The target was a CadC family transcriptional regulator, with this sequence: MTKIISLKNCSEESIVKVKKYEEMDCGILAILNKHPTPIWDIWLKYRDEVKGIEVIDRRMQSLRKKGLVANIAGKGWVRV

The starting antibody Fv, numbered sequentially along its heavy (H:) and light (L:) chains, was: VH: EVQLVQSGAEVKKPGSSVKVSCKASGYTFTHRGFHWVRQAPGQSLEWIGYISRLLSETDYNQKFKNRATLTVDNPTNTAYMELSSLRSEDTAFYYCVNRYYLSYYWGQGTLVTVSS VL: DIQLTQSPSTLSASVGDRVTITCRASESIKFRKYNLLTWFQQKPGKAPKLLMYAADKLASGVPSRFSGSGSGTEFTLTISSLQPDDFATYYCQQEYNYPLSFGQGTKVEVK

Here is the predicted structure of the unmutated complex.
Amino acid sequence: MTKIISLKNCSEESIVKVKKYEEMDCGILAILNKHPTPIWDIWLKYRDEVKGIEVIDRRMQSLRKKGLVANIAGKGWVRV
Amino acid sequence: EVQLVQSGAEVKKPGSSVKVSCKASGYTFTHRGFHWVRQAPGQSLEWIGYISRLLSETDYNQKFKNRATLTVDNPTNTAYMELSSLRSEDTAFYYCVNRYYLSYYWGQGTLVTVSS
Amino acid sequence: DIQLTQSPSTLSASVGDRVTITCRASESIKFRKYNLLTWFQQKPGKAPKLLMYAADKLASGVPSRFSGSGSGTEFTLTISSLQPDDFATYYCQQEYNYPLSFGQGTKVEVK
């Protein structure tokens, strides 16, 4: 129950952002495989949910930083 | 095939509110986001805002931020757009829109007439 | 906010004419190689119909007499040989960022 009280001293927006993208990131991982997927195709699936293609790019960078995806230059994203 | 069916035409007085519904059907799964666009007679299209069910997020064109409210009833797959403090310049066709891959699905439009 | 300006506002043409409509964005709507510009066709009393996406790609079922070009801030929709079904109003839209925005439209009408 102290979670709500401690959140008053923390950025509630930051906590929401972490939870906010969890489901979308899982969905992105589910569509990736060993064949490169262009960022355009990922964006097409989510474009009615996000403000722009740059949001998708930021999610791909986040997933790469976690070691879950890799970029094949000139071709697209693969699942690691 | 996706169908977006909107509620019927409304005639409203200035200062009142209107709530337009948009029921999505024709899928074996639910679309996640809804966009709303309006068009005054003889005028261009104007984006009102969107609601993302996936991201639990709404965003509004600044013009409507204090007057528009977007919601979705998940069990019925029905989106709602409410516009308050109506004025005559709010007279327009109101459309709900889904974008999925390369497709655009538009509701049939709801005419809202605001007259004194 | 990204503003789109179409020209001309109205265009009178005959069947068989080559028709060119332009759309200019107030700032670039290009992300890497992708131009986030969409063209719609609208007839009276109907919702807009998707005509082109990514500036130069035809939507499903759209005749090949329609073509699109341009990049960054300047875009063109061309109808190579106007047909009776093509008398309509045409809108460009950007999908680069919110607020989504539309051009003011170009009405193509019978000469």
């Amino acid at each position: 129950m102290t979670k709500i009280i401690s959140l008053k001293n923390c950025s509630e927006e930051s906590i929401v952002k972490v939870k906010k993208y969890e489901e979308m990131d899982c969905g992105i991982l589910a569509i990736l495989n060993k064949h490169p997927t262009p960022i355009w195709d990922i964006w097409l699936k989510y474009r009615d949910e996000v403000k722009g293609i740059e949001v998708i790019d930021r999610r791909m960078q986040s997933l790469r930083k976690k070691g879950l995806v890799a970029n094949i230059a000139g071709k697209g994203w693969v699942r690691v | 095939e996706v169908q977006l069916v909107q509620s019927g035409a409304e005639v409203k007085k200035p200062g009142s509110s209107v709530k337009v519904s948009c029921k999505a059907s024709g899928y074996t799964f639910t679309h996640r986001g809804f966009h709303w666009v309006r068009q005054a007679p003889g005028q261009s299209l104007e984006w009102i805002g969107y609601i993302s069910r996936l991201l639990s997020e709404t965003d509004y064109n600044q013009k409507f931020k204090n007057r528009a409210t977007l919601t979705v009833d998940n069990p019925t797959n029905t989106a709602y757009m409410e516009l308050s403090s109506l004025r005559s310049e709010d007279t327009a066709f109101y459309y709900c829109v889904n974008r999925y891959y390369l497709s655009y699905y538009w509701g049939q439009g709801t005419l809202v007439t605001v007259s004194s | 906010d990204i503003q789109l300006t179409q020209s001309p506002s109205t265009l009178s043409a005959s069947v068989g004419d080559r028709v060119t409509i332009t759309c200019r964005a107030s700032e670039s709507i290009k992300f890497r190689k992708y131009n986030l510009l969409t063209w719609f066709q609208q007839k009276p009393g109907k919702a807009p119909k998707l005509l082109m996406y990514a500036a130069d790609k035809l939507a499903s079922g759209v005749p090949s007499r329609f073509s699109g070009s341009g990049s960054g801030t300047e875009f063109t929709l061309t109808i190579s040989s106007l047909q009776p079904d093509d008398f309509a109003t045409y809108y460009c839209q950007q999908e680069y960022n919110y607020p989504l925005s539309f051009g003011q439209g170009t009405k193509v009408e019978v000469k």

All structures and effects described here were computed predictions, and none was confirmed by experiment.

The first trial, H:L54N in CDR-H2, was predicted to weaken binding greatly. The leucine had rested against E23, M24, Y46 and E49 of the target, whose residues carry no prefix here. Asparagine reached only E49, and the hydrogen bonds from H:G33 and H:S52 to that glutamate disappeared. A polar amide was probably a poor substitute for leucine against methionine and tyrosine, so the starting design was retained.

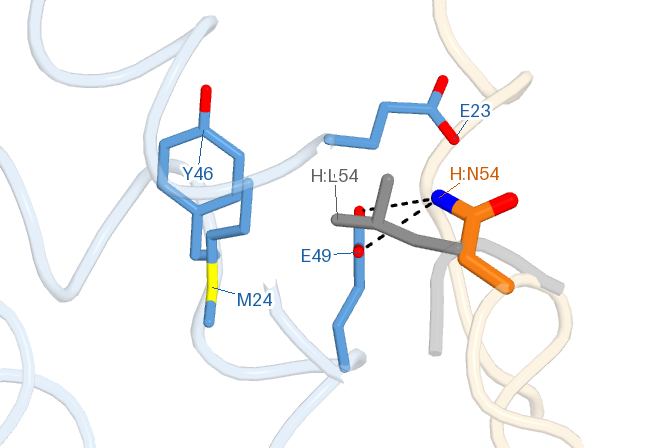
H:L54N is shown with the old side chain in gray, the new one in orange, and target residues E23, M24, Y46 and E49 in blue. In every panel, a dashed line is a polar contact in that particular model; a bond that most other predictions lack is treated as absent in the text.

In CDR-L1, L:Y34V was expected to reduce affinity. Valine still touched W40, as tyrosine had, but nearby contacts shifted and L:Y96 lost its hydrogen bond to E54. A small branched side chain may have covered the broad tryptophan ring less well than another aromatic ring did. The tyrosine stayed.

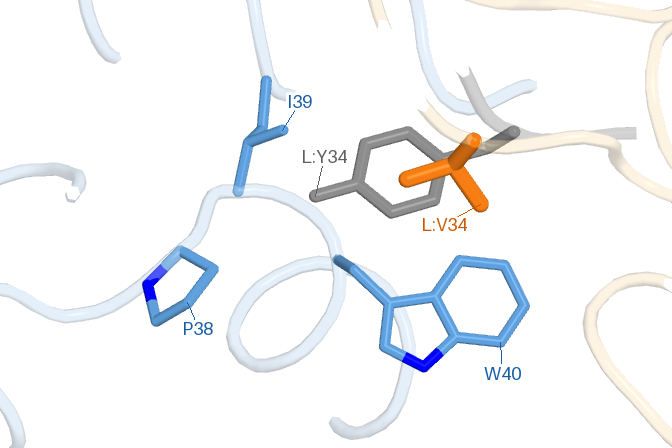
L:Y34V is shown beside target residues P38, I39 and W40.

The CDR-H3 mutation H:R99I was predicted to strengthen binding. The arginine had made a hydrogen bond to the backbone of R47, but had also placed its positive charge near that of R47. Isoleucine kept a contact with R47 without either feature, and the backbone of H:G33 gained a hydrogen bond to D48. An uncharged, nonpolar side chain apparently suited this spot, and the mutant became the best design so far.

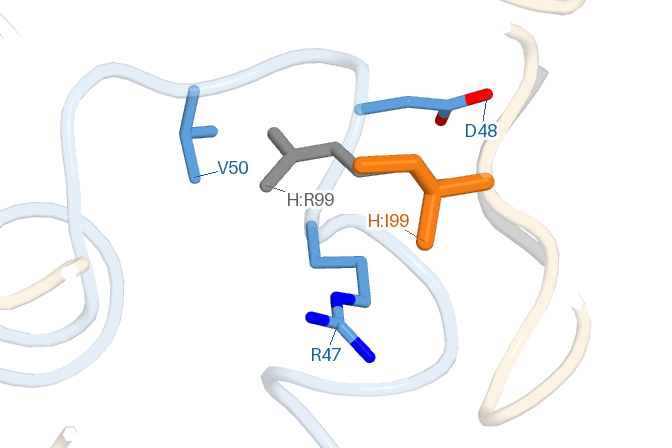
H:R99I is shown with target residues R47, D48 and V50.

On that background, H:S52R in CDR-H2 was predicted to be harmful. Serine had formed hydrogen bonds with both the side chain and the backbone of E49. Arginine bonded to the backbones of D48 and E49, but gave up the side-chain bond and brought positive charge close to K20. H:R32 and H:G33 also lost their backbone bonds to E49. Bulk and repulsion may both have contributed, and the mutation was dropped.

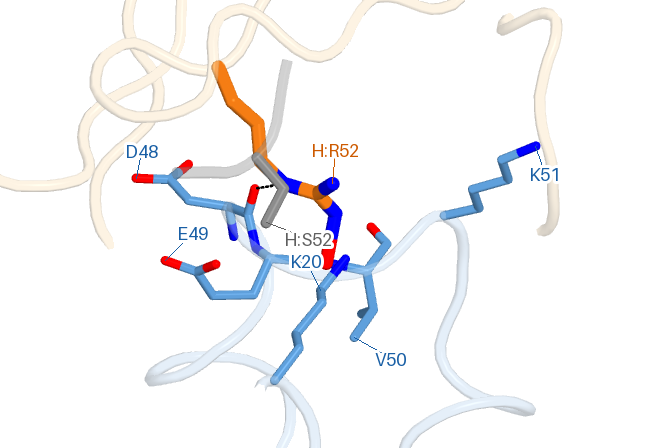
H:S52R is shown among target residues K20, D48, E49, V50 and K51.

H:Y50R, in the same loop, left the predicted affinity about where it was. Tyrosine had lain along D48, E49, V50 and K51, whereas arginine only grazed them. Either that packing mattered little or gains elsewhere offset it, such as a new bond from the H:I99 backbone to D48. The arginine was not adopted.

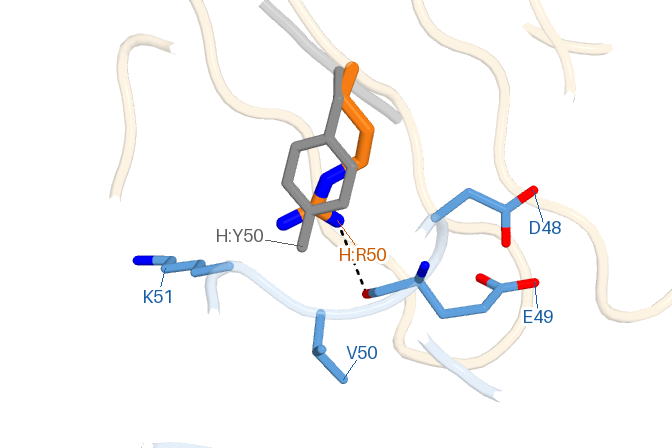
H:Y50R is shown along the target stretch from D48 to K51.

In CDR-L3, L:Y98F was predicted to be harmless, though of no benefit. Removing the hydroxyl removed a hydrogen bond to the backbone of V50, while the ring stayed against K51. That bond seemed dispensable, as can happen when a polar group bonds just as well to water. The best design so far kept its tyrosine.

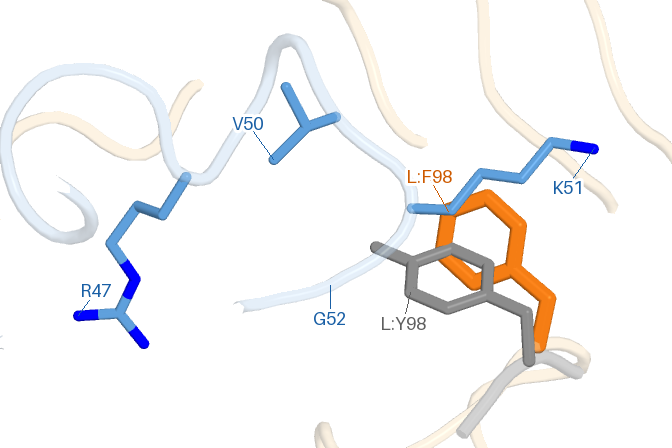
L:Y98F is shown near target residues R47, V50, K51 and G52.

With H:G33A in CDR-H1, the antibody was predicted to bind more tightly. Glycine had offered only backbone hydrogen bonds, to D48 and E49. Alanine kept the bond to E49 and also nestled against that residue. Next door, H:R32 exchanged a backbone bond to E49 for a salt bridge, while H:H35 and H:Y50 gained bonds to the backbones of D48 and E49, respectively. The added methyl group may have filled a small gap and steadied the loop, since alanine is less flexible than glycine. This mutation was carried forward alongside H:R99I.

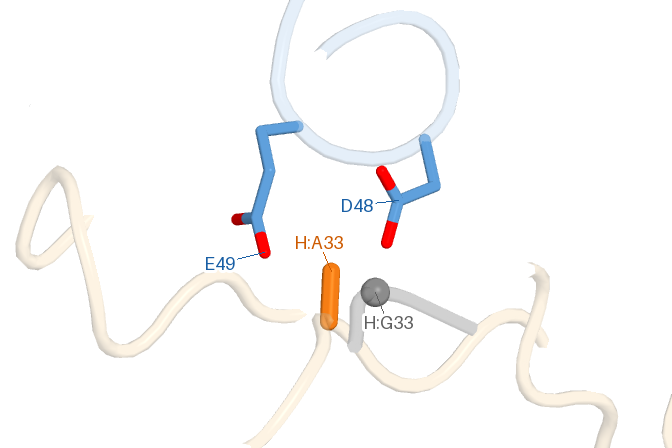
H:G33A is shown next to target residues D48 and E49.

Weaker binding was predicted for L:F31D in CDR-L1. The phenylalanine had spanned I53, E54 and D57 on a target helix, but aspartate met only I53, and the bond from L:Y96 to E54 was lost. Reduced coverage was the likely cause, although a carboxylate would also be an awkward neighbor for these acidic residues. Phenylalanine remained in place.

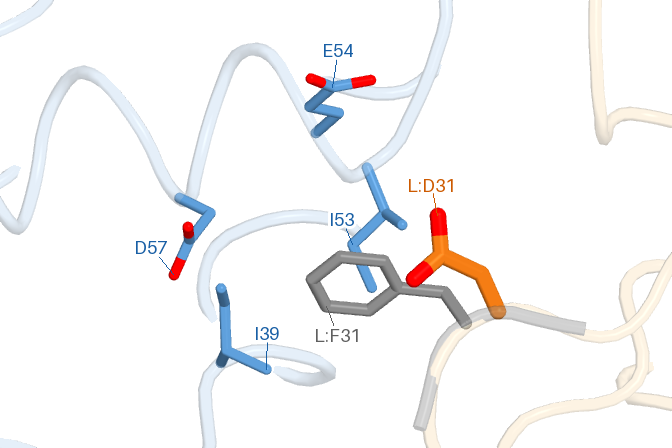
L:F31D is shown with target residues I39, I53, E54 and D57.

L:Y98Q was expected to make little difference to affinity. Glutamine preserved the tyrosine's hydrogen bonds to the backbones of V50 and K51 and still leaned on K51, though it no longer packed against V50. Together with the phenylalanine trial, this suggested that neither the ring nor the hydroxyl was essential in itself. The mutation was not kept.

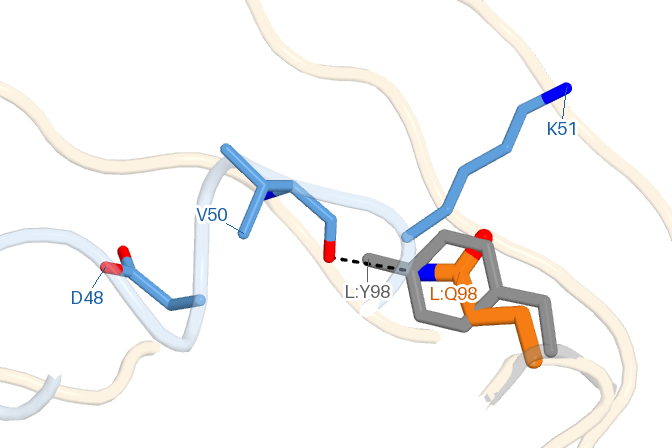
L:Y98Q is shown beside target residues D48, V50 and K51.

Back in CDR-H2, H:L55Y was predicted to be very harmful. Leucine had fitted against K20, Y21 and M24. Tyrosine kept K20 and made a hydrogen bond to E23, but left Y21 and M24. The neighboring H:L54 also came away from E23 and M24, and H:A33 lost its bond to E49. The larger ring probably could not fit without displacing the loop, and it was rejected.

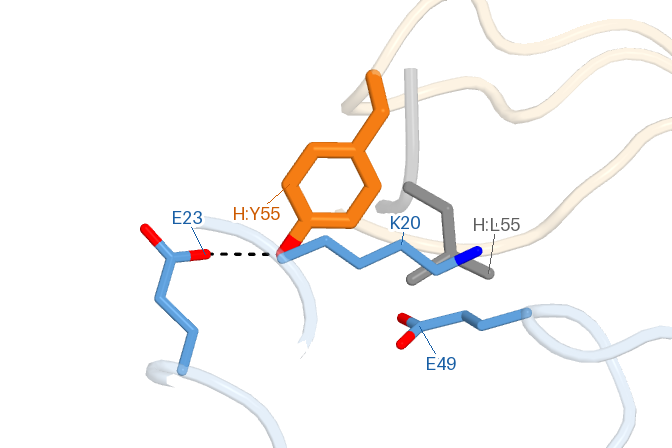
H:L55Y is shown with target residues K20, E23 and E49, with the old binder superimposed on the new pose.

The CDR-H3 mutation H:Y101K was predicted to be roughly neutral. Lysine gave up the tyrosine's contact with K45, but retained the contact with L44 and the hydrogen bond from its own backbone to R47. Its long hydrocarbon stem may have been an adequate stand-in for the ring. The best design so far was unchanged.

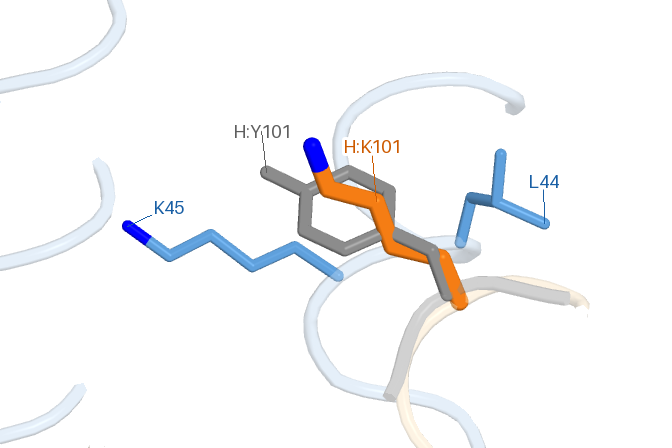
H:Y101K is shown near target residues L44 and K45.

H:S52I was expected to reduce affinity sharply. Isoleucine touched E49 but could not replace the serine's hydrogen bond to it. H:R32 also lost its salt bridges with D48 and E49 and its bond to the K45 backbone. As with arginine at this position, a larger side chain appeared to disrupt the polar network around E49, so serine stayed.

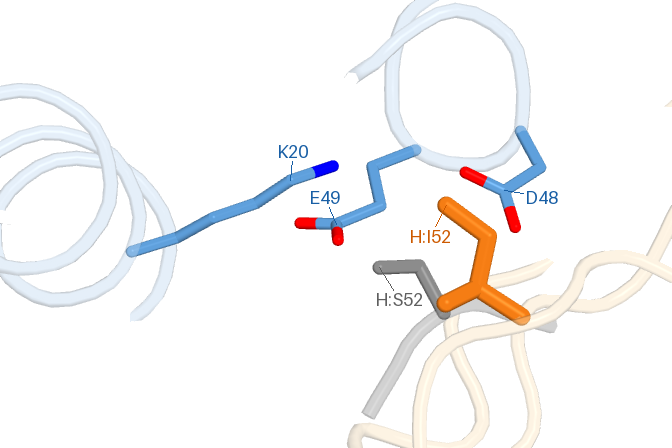
H:S52I is shown with target residues K20, D48 and E49.

The H:I99D variant was predicted to bind far more weakly. Isoleucine had only brushed R47 and D48 in the best design so far, whereas aspartate formed a salt bridge with R47. However, the H:Y101 backbone lost its bond to R47, and L:L36 parted from I53. The cost of stripping water from a carboxylate, near the acidic D48, may have outweighed the new pairing. Both charged residues seen here had fared worse than isoleucine, which was retained.

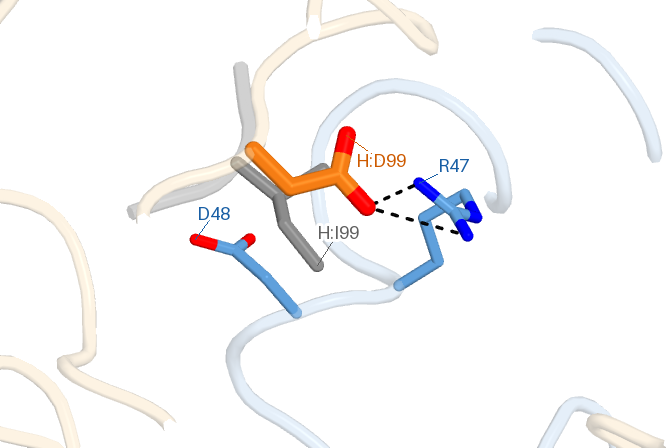
H:I99D is shown beside target residues R47 and D48.

L:F31L was predicted to weaken binding severely. Like aspartate, leucine held on to I53 but lost the phenylalanine's contacts with E54 and D57, and the bond from L:Y96 to E54 vanished again. Hydrophobicity alone thus seemed insufficient without the reach of the flat ring, though the contacts did not explain why leucine fared worse than aspartate. The mutation was discarded.

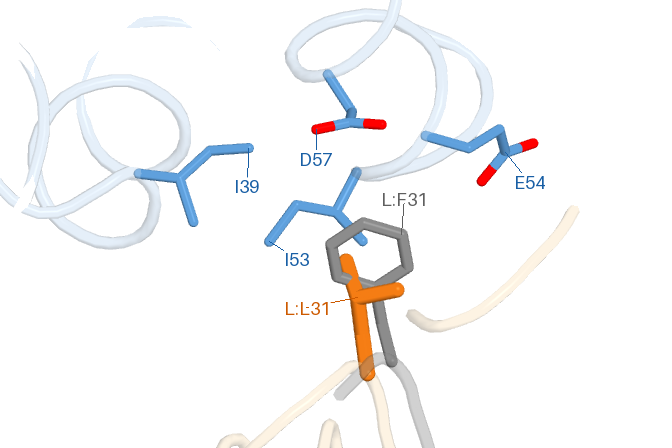
L:F31L is shown near target residues I39, I53, E54 and D57.

At the adjacent position, L:K30R was predicted to leave binding essentially unchanged. Neither lysine nor arginine made a lasting contact with the target, and the charge was conserved. A backbone bond between L:Y98 and K51 was lost without evident cost. Lysine was kept.

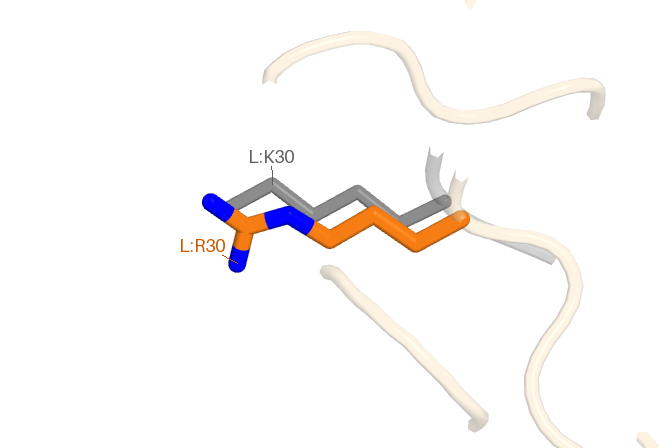
L:K30R is shown with no target residue close enough to be drawn.

H:I99L was expected to be harmless, with affinity about the same. Leucine settled against R47 and D48, which isoleucine had only skimmed, but the closer contact brought no clear gain. This fitted the view that nonpolar character mattered more here than exact shape. Isoleucine remained.

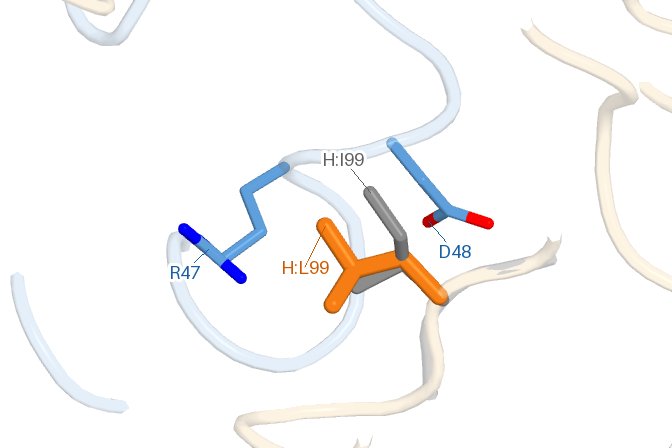
H:I99L is shown with target residues R47 and D48.

The best design overall therefore carried H:G33A and H:R99I. It was predicted to bind far more tightly than the starting antibody, and its interface was modelled with confidence. Its sequence was: VH: EVQLVQSGAEVKKPGSSVKVSCKASGYTFTHRAFHWVRQAPGQSLEWIGYISRLLSETDYNQKFKNRATLTVDNPTNTAYMELSSLRSEDTAFYYCVNIYYLSYYWGQGTLVTVSS VL: DIQLTQSPSTLSASVGDRVTITCRASESIKFRKYNLLTWFQQKPGKAPKLLMYAADKLASGVPSRFSGSGSGTEFTLTISSLQPDDFATYYCQQEYNYPLSFGQGTKVEVK

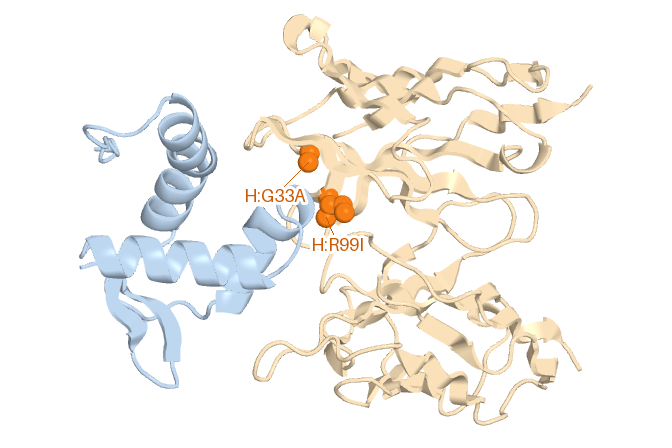
The whole final complex is shown with the target in pale blue, the binder in pale orange, and the side chains that differ from the start as orange spheres.

Taken together, the predictions favored a binder that surrounded the target's R47, D48 and E49 with well-fitted partners. These included alanine at H:33 and the small, hydrogen-bonding serine at H:52, with H:R32 forming salt bridges to the acidic residues. At H:99 they favored a nonpolar isoleucine or leucine, leaving the polar contacts with R47 to L:E95, H:Y104 and the backbone of H:Y101. Around this center, they preferred leucines at H:54 and H:55 against the M24 patch, phenylalanine at L:31 across I53, E54 and D57, and tyrosine at L:34 against W40.

H:50, H:101, L:30 and L:98 tolerated the substitutions tried but gained nothing from them. The predictions argued against charge of either sign at H:99, bulk at H:52, a small polar residue at H:54, a large ring at H:55, and loss of the aromatic rings at L:31 and L:34. They also disfavored a new salt bridge or hydrogen bond when it came at the expense of the surrounding fit.